The target is an RpiB/LacA/LacB family sugar-phosphate isomerase.

Target sequence: MTDSGIKVKKLGIGCDHLGLAMKNDLRDHLAAQGIEVVDLGVHDETPVDYPDMGSGLARELAAGAFERGILICGTGAGMAIAANKVPGVRAVCVTDPYTAERAIASNDAHVVTFGAQITGLSVARMLADIFIRNSFQGGRSAPKVAKLAALDEAR

Starting binder sequence: GAKFKEKLSEEDREELEEAEEQIAYLDRKIAEVMASGSENRDEKLVELYEQWYKYMRMRHKLYQKAGEDDD

Folding the sequences together gives this model.
Amino acid sequence: MTDSGIKVKKLGIGCDHLGLAMKNDLRDHLAAQGIEVVDLGVHDETPVDYPDMGSGLARELAAGAFERGILICGTGAGMAIAANKVPGVRAVCVTDPYTAERAIASNDAHVVTFGAQITGLSVARMLADIFIRNSFQGGRSAPKVAKLAALDEAR
Amino acid sequence: GAKFKEKLSEEDREELEEAEEQIAYLDRKIAEVMASGSENRDEKLVELYEQWYKYMRMRHKLYQKAGEDDD
């Protein structure tokens, strides 16, 4: 139920219509571990364009509504692209546990994305569990991440 | 690269070689499971990824020890 090592108190989750089942499963899985999960939808199978959901969650994160986010679509790729268009937000599409760890530890990502057509529910839970239990490592990674922030300023 | 091996002890180089061998084996097993129509494919992938992730972290620590940049 409660798991030591969790680094996130509040997390946003969102999906397009293809990701509905995975979103609901991950929301419940994370909430059972004591995380406050803000569910941005969708809540039924009505189609939604991934740029709208992806940028919407990313803007709420940038405004401080929650600490990290999970976004789901068919492949996860579009959600990552959309979230990365929001200044100050770093999103990574992950399919394996090593990248899920590095996205936080090395790249200080705020959002991971999954593809409902790519990743099964059990693997997605594994990836989400890694995502919530890691922190930015700092050190030599910090100046590299600062360069990413500078790219936002240059736009 | 090959240059990071010069900064590792013999024991660490053997450990790195073992990790690389296991990663390659597990990559093949993961690919096989992904291509299968097995009804428990997802659970099999979790088991394989747990082992794969262990060796990926081992390799990462050895890269760090040798002074390689992380990603």

Every structure and binding outcome described here is a computational prediction, not a measurement.

In the first round, Asp42Thr/Tyr53Asn leaves the binder's predicted hold on the target far looser than that of the starting design, our initial template. In that template, Asp42 hydrogen-bonds to the target's Ser122 and the backbone of Leu121, Ser122 and Val123. Binder Tyr53 lies against target Pro97, Tyr98, Glu101 and Ile130, hydrogen-bonding to Glu101. With both replaced, the binder cannot be placed reliably.

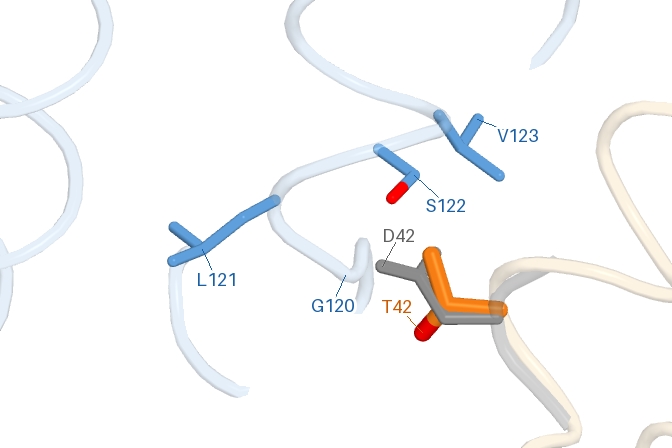
Asp42Thr, laid onto the template's pose, near target Gly120 to Val123, with the old side chain gray, the new one orange and target residues blue. The close-ups each come from a single predicted structure, whose polar contacts are dashed; a bond that most other predictions lack is treated as absent in the text.

Tyr49Phe/Glu50Lys reduces predicted target engagement relative to the template. Phenylalanine keeps the tyrosine's contacts with target Asp96, Pro97, Val123 and Met126, while Lys50 only grazes the Met126 that glutamate rested against. The lost packing, the charge reversal or the missing hydroxyl could each contribute.

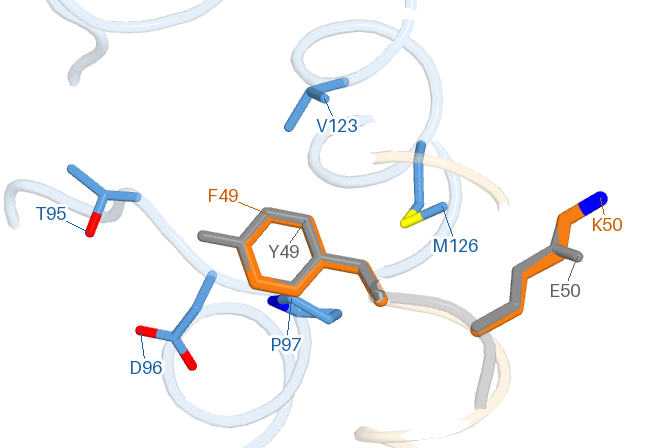
Tyr49Phe/Glu50Lys with target Asp96, Pro97, Val123 and Met126.

As far as predicted binding goes, Lys3Glu/Glu68Val is beneficial, and this design becomes the template. Position 3, in the binder's first helix, has no lasting target contact, and tail position 68 only brushes target Arg140 before and after. Binder Asp71 gains packing against target Lys144, so the benefit may come indirectly from a better-seated tail.

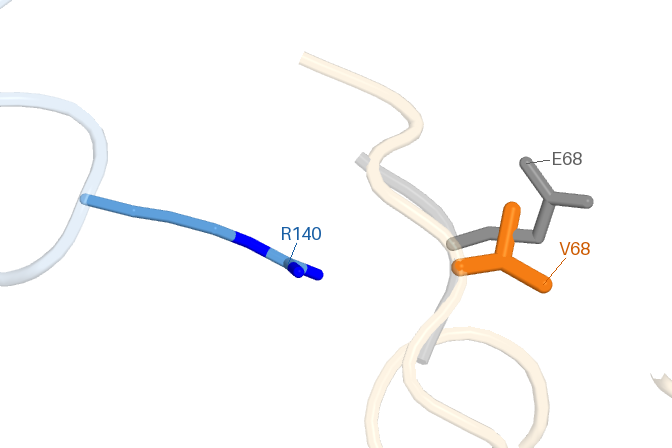
Glu68Val beside target Arg140.

With Asp42Glu/Val46Gly, modelled binding drops sharply, and no dependable pose emerges. Binder Val46 had covered target Ser122, Val123 and Met126. Glycine removes that cover and tends to destabilize helices, while glutamate's extra carbon may misplace the carboxylate at position 42.

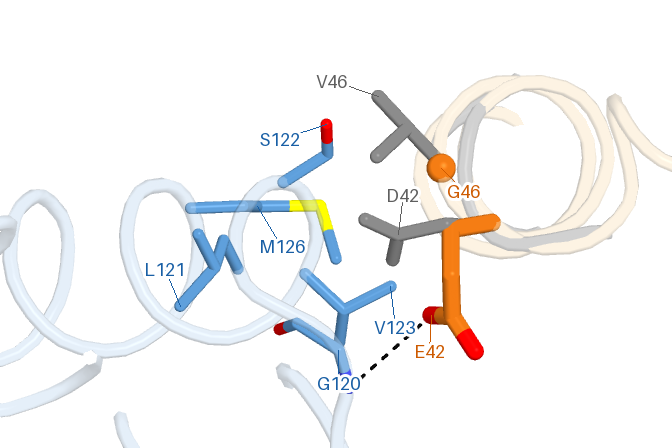
Asp42Glu/Val46Gly with target Gly120 to Val123 and Met126.

Glu43Arg/Asp69Asn is predicted to make the binder bind about the same, so the template stays. Position 43 loses a glancing contact with target Ser122. Neutral Asn69 gives up aspartate's packing on target Arg140 and its salt bridge to Lys144, suggesting that these tail contacts are dispensable.

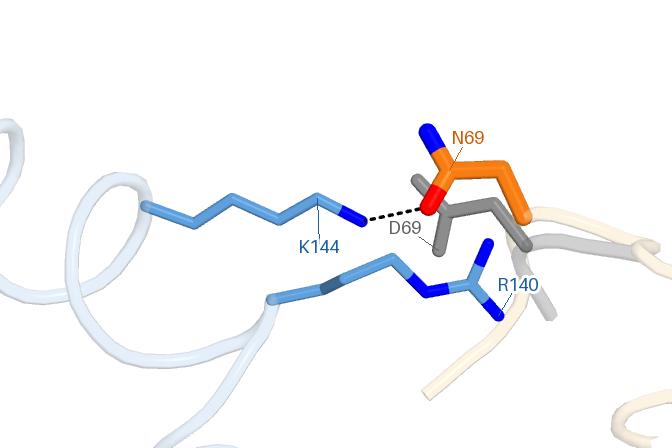
Asp69Asn with target Arg140 and Lys144.

The expected effect of Tyr49His/Tyr53Glu on affinity is strongly detrimental. The binder's two tyrosines had shared a largely nonpolar patch comprising target Pro97, Val123, Met126 and Ile130, and without them its placement becomes uncertain. Histidine is smaller and more polar, and glutamate would bring negative charge toward target Glu101.

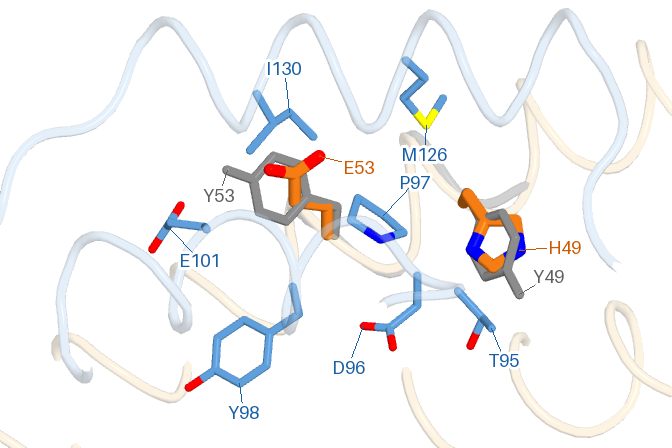
Tyr49His/Tyr53Glu, laid onto the template's pose, near target Pro97, Tyr98, Glu101, Met126 and Ile130.

Asp69Gln/Asp71Tyr leaves the predicted hold much as it was, and the template is kept. Both aspartates' salt bridges to target Lys144 disappear, but binder Asp70 forms one instead. Tyr71 trades hydrogen bonds to target Ser106 and Ser141 for one to Tyr98, and leans on Arg102 and Ser106. The tail seems able to rearrange and compensate.

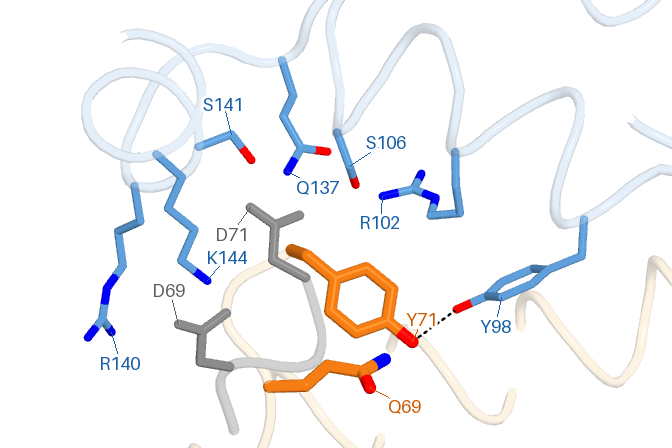
Asp69Gln/Asp71Tyr with target Tyr98, Arg102, Ser106, Arg140, Ser141 and Lys144.

Under Tyr53Asn/Gln64Lys, computed engagement falls far below the template's. Asn53 reaches only target Pro97, losing Tyr98, Glu101 and Ile130, and binder Glu50, Arg57 and Asp69 lose packing too. Gln64 had merely skimmed target Arg140, so the missing aromatic ring is the likelier cause, though it is not isolated.

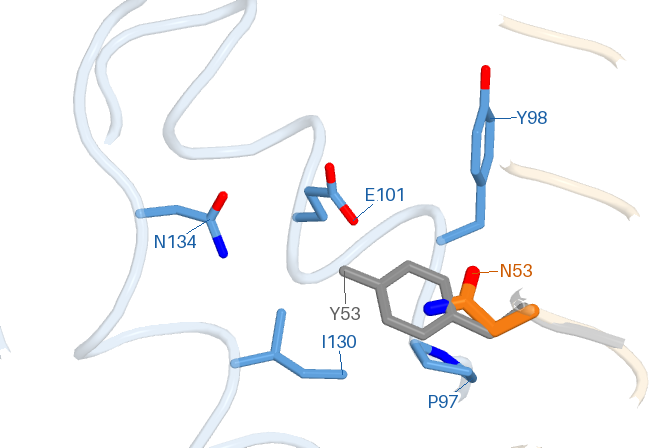
Tyr53Asn with target Pro97, Tyr98, Glu101 and Ile130.

For predicted binding, Val46Ile/Asp69Met is detrimental. Although larger than valine, Ile46 touches only target Ser122, and binder Asp42 loses its hydrogen bond to the target's Val123 backbone. Met69 gives up the Lys144 salt bridge, but earlier rounds tolerated that, which points toward a poor fit at position 46.

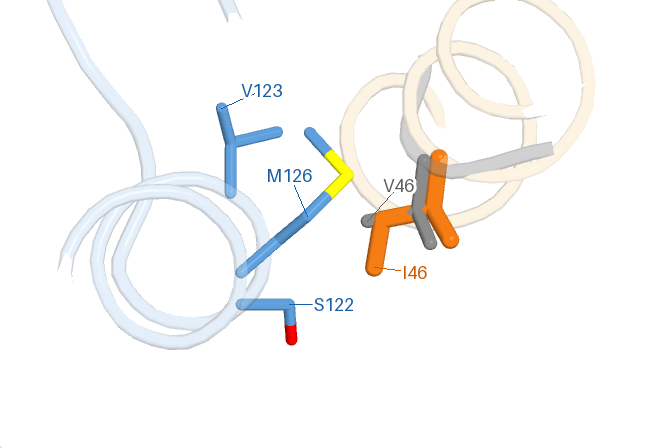
Val46Ile with target Ser122, Val123 and Met126.

Modelled binding drops steeply with Tyr49Phe/Arg57Tyr. Phe49 again keeps its neighbors, Tyr57 rests on target Glu101 as arginine did, and binder Asp71 loses its packing on Lys144. These contacts hardly explain so large a fall. Removing a positive charge near Glu101 may matter, as may the hydroxyl lost in both Phe49 designs.

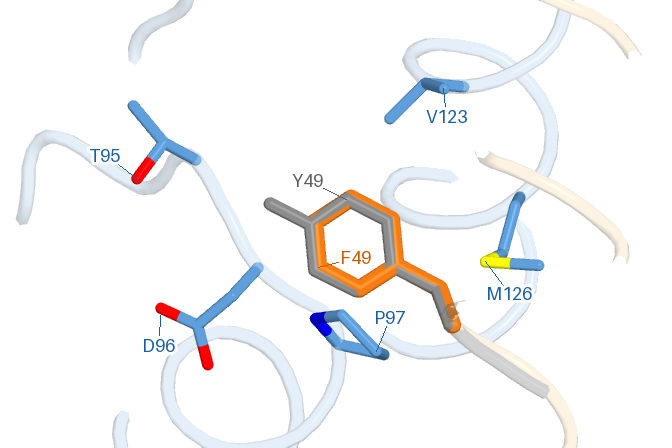
Tyr49Phe with target Asp96, Pro97, Val123 and Met126.

Asp27Ser/Arg41Ala makes the binder bind better in the prediction, and both replacements join the template. Neither position 27, in the second helix, nor position 41, in the third, holds a steady target contact before or after, so contacts do not explain the gain. An effect on the binder's own fold is possible.

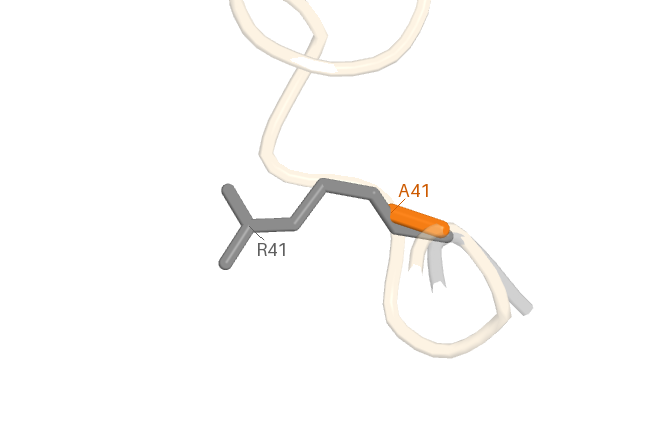
Arg41Ala, with no target residue close enough to draw.

For Asp42Gln/His60Tyr, the expected effect on affinity is a large loss. Gln42 still bonds to the target backbone at Ser122 and Val123, but loses Leu121 and the Ser122 side chain. Binder His60 had packed against and hydrogen-bonded to target Tyr98 and Arg102, whereas Tyr60 keeps Arg102 and exchanges Tyr98 for Gln137. Either disruption could be responsible.

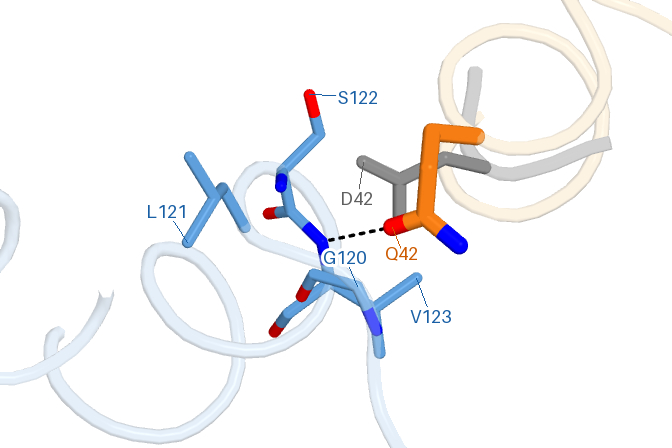
Asp42Gln with target Gly120 to Val123.

Glu43Ser/Arg57Glu loosens the predicted hold. Ser43 sheds only a faint contact with target Ser122, whose loss was tolerated before. Glu57 shifts its packing to target Tyr98 and puts negative charge near Glu101, where arginine had been complementary. Repulsion is a plausible explanation.

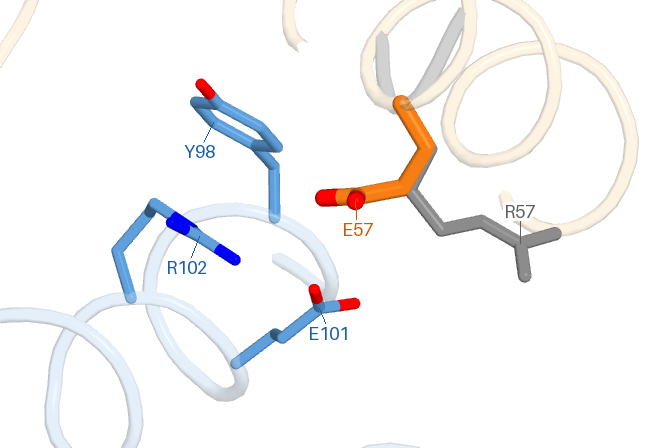
Arg57Glu with target Tyr98, Glu101 and Arg102.

Predicted engagement with Glu39Pro/Val68Ile is comparable to the template's, and neither replacement is carried forward. Loop position 39 stays clear of the target, and isoleucine just grazes target Arg140 as valine did. Both positions appear tolerant.

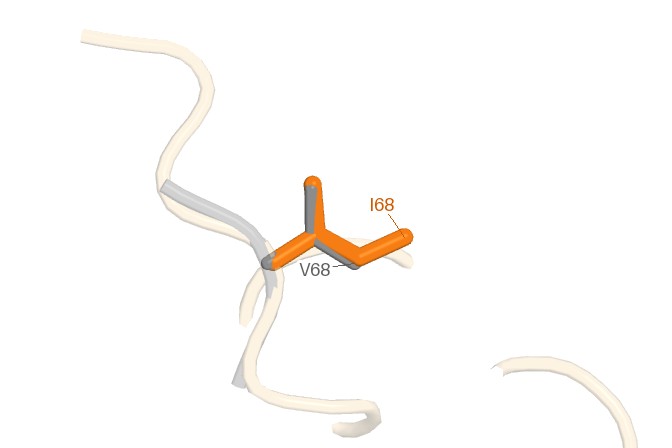
Val68Ile, with no target residue close enough to draw.

In terms of modelled binding, Asp42Glu/His60Asn is highly detrimental. Glu42 bonds to the target backbone at Gly120, Ser122 and Val123, but misses Leu121 and the Ser122 side chain, suggesting that the right charge cannot make up for the wrong length. Asn60 keeps target Tyr98 but loses Arg102, so neither replacement for histidine holds both partners.

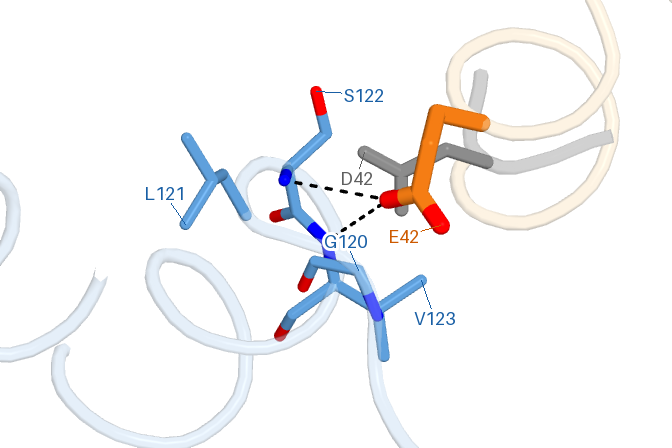
Asp42Glu with target Gly120 to Val123.

With Tyr53Met/Asp69Trp, computed binding drops. Met53 preserves packing on target Pro97, Tyr98 and Glu101, but loses Ile130 and the Glu101 hydrogen bond. Trp69 hardly meets the target, and binder Asp70 takes over the Lys144 salt bridge. The fall is milder than in the Asn53 or Glu53 designs, perhaps because methionine retains nonpolar bulk.

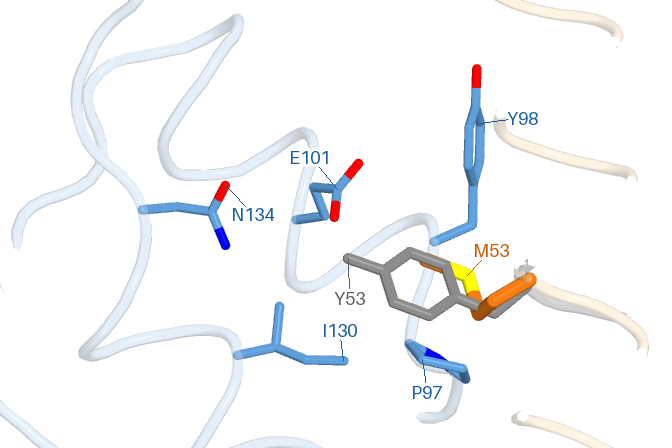
Tyr53Met with target Pro97, Tyr98, Glu101 and Ile130.

Asp42Leu/Gly67Leu is predicted to make the binder bind much worse, with no trustworthy pose. Leucine resembles aspartate in shape, but its side chain cannot hydrogen-bond to the target backbone. Gly67 only skirted target Arg140, although replacing it could also restrict the tail.

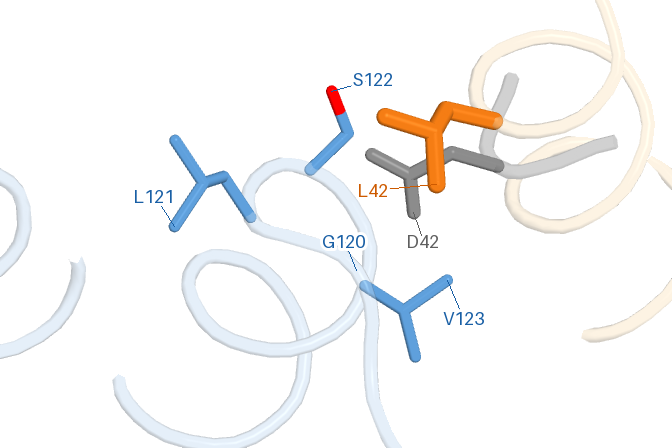
Asp42Leu with target Gly120 to Val123.

The best design overall carries Lys3Glu/Glu68Val and Asp27Ser/Arg41Ala. It has a confidently modelled interface and is predicted to bind far better than the start, although all four replacements lie outside the main contacts.

Final binder sequence: GAEFKEKLSEEDREELEEAEEQIAYLSRKIAEVMASGSENADEKLVELYEQWYKYMRMRHKLYQKAGVDDD

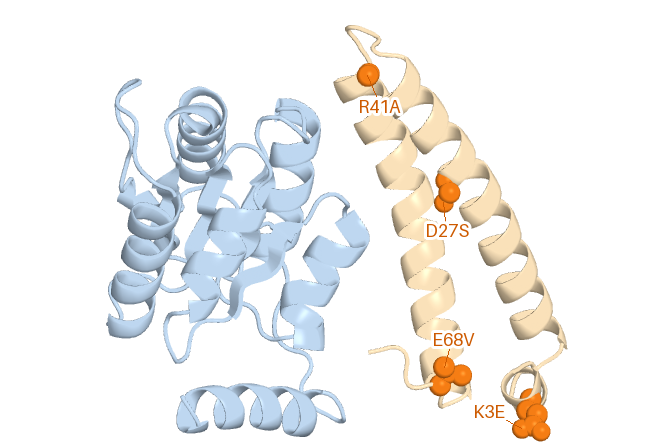
The final complex, with the target pale blue, the binder pale orange and side chains that differ from the start shown as orange spheres.

The predictions favor preserving the contact face of the binder's third helix, with the caution that replacements always came in pairs. Position 42 calls for aspartate, whose short carboxylate seems to cap the target helix beginning at Leu121; every design with a longer or uncharged residue there fared far worse. Position 46 favors compact, nonpolar valine over glycine or isoleucine. Tyrosines at 49 and 53 cover the target patch around Pro97 and Met126, with Tyr53 also bonding to Glu101. Binder Glu50 rests on Met126, while Trp52 and Met56, never varied, pack against Tyr98. Position 57 favors positively charged arginine beside target Glu101, and position 60 favors histidine spanning Tyr98 and Arg102.

The binder's acidic tail meets target Arg140 and Lys144 but tolerates rearrangement. The changes to avoid are negative charge facing Glu101, smaller or more polar substitutes for the tyrosines, and anything that disturbs Asp42's hydrogen bonds.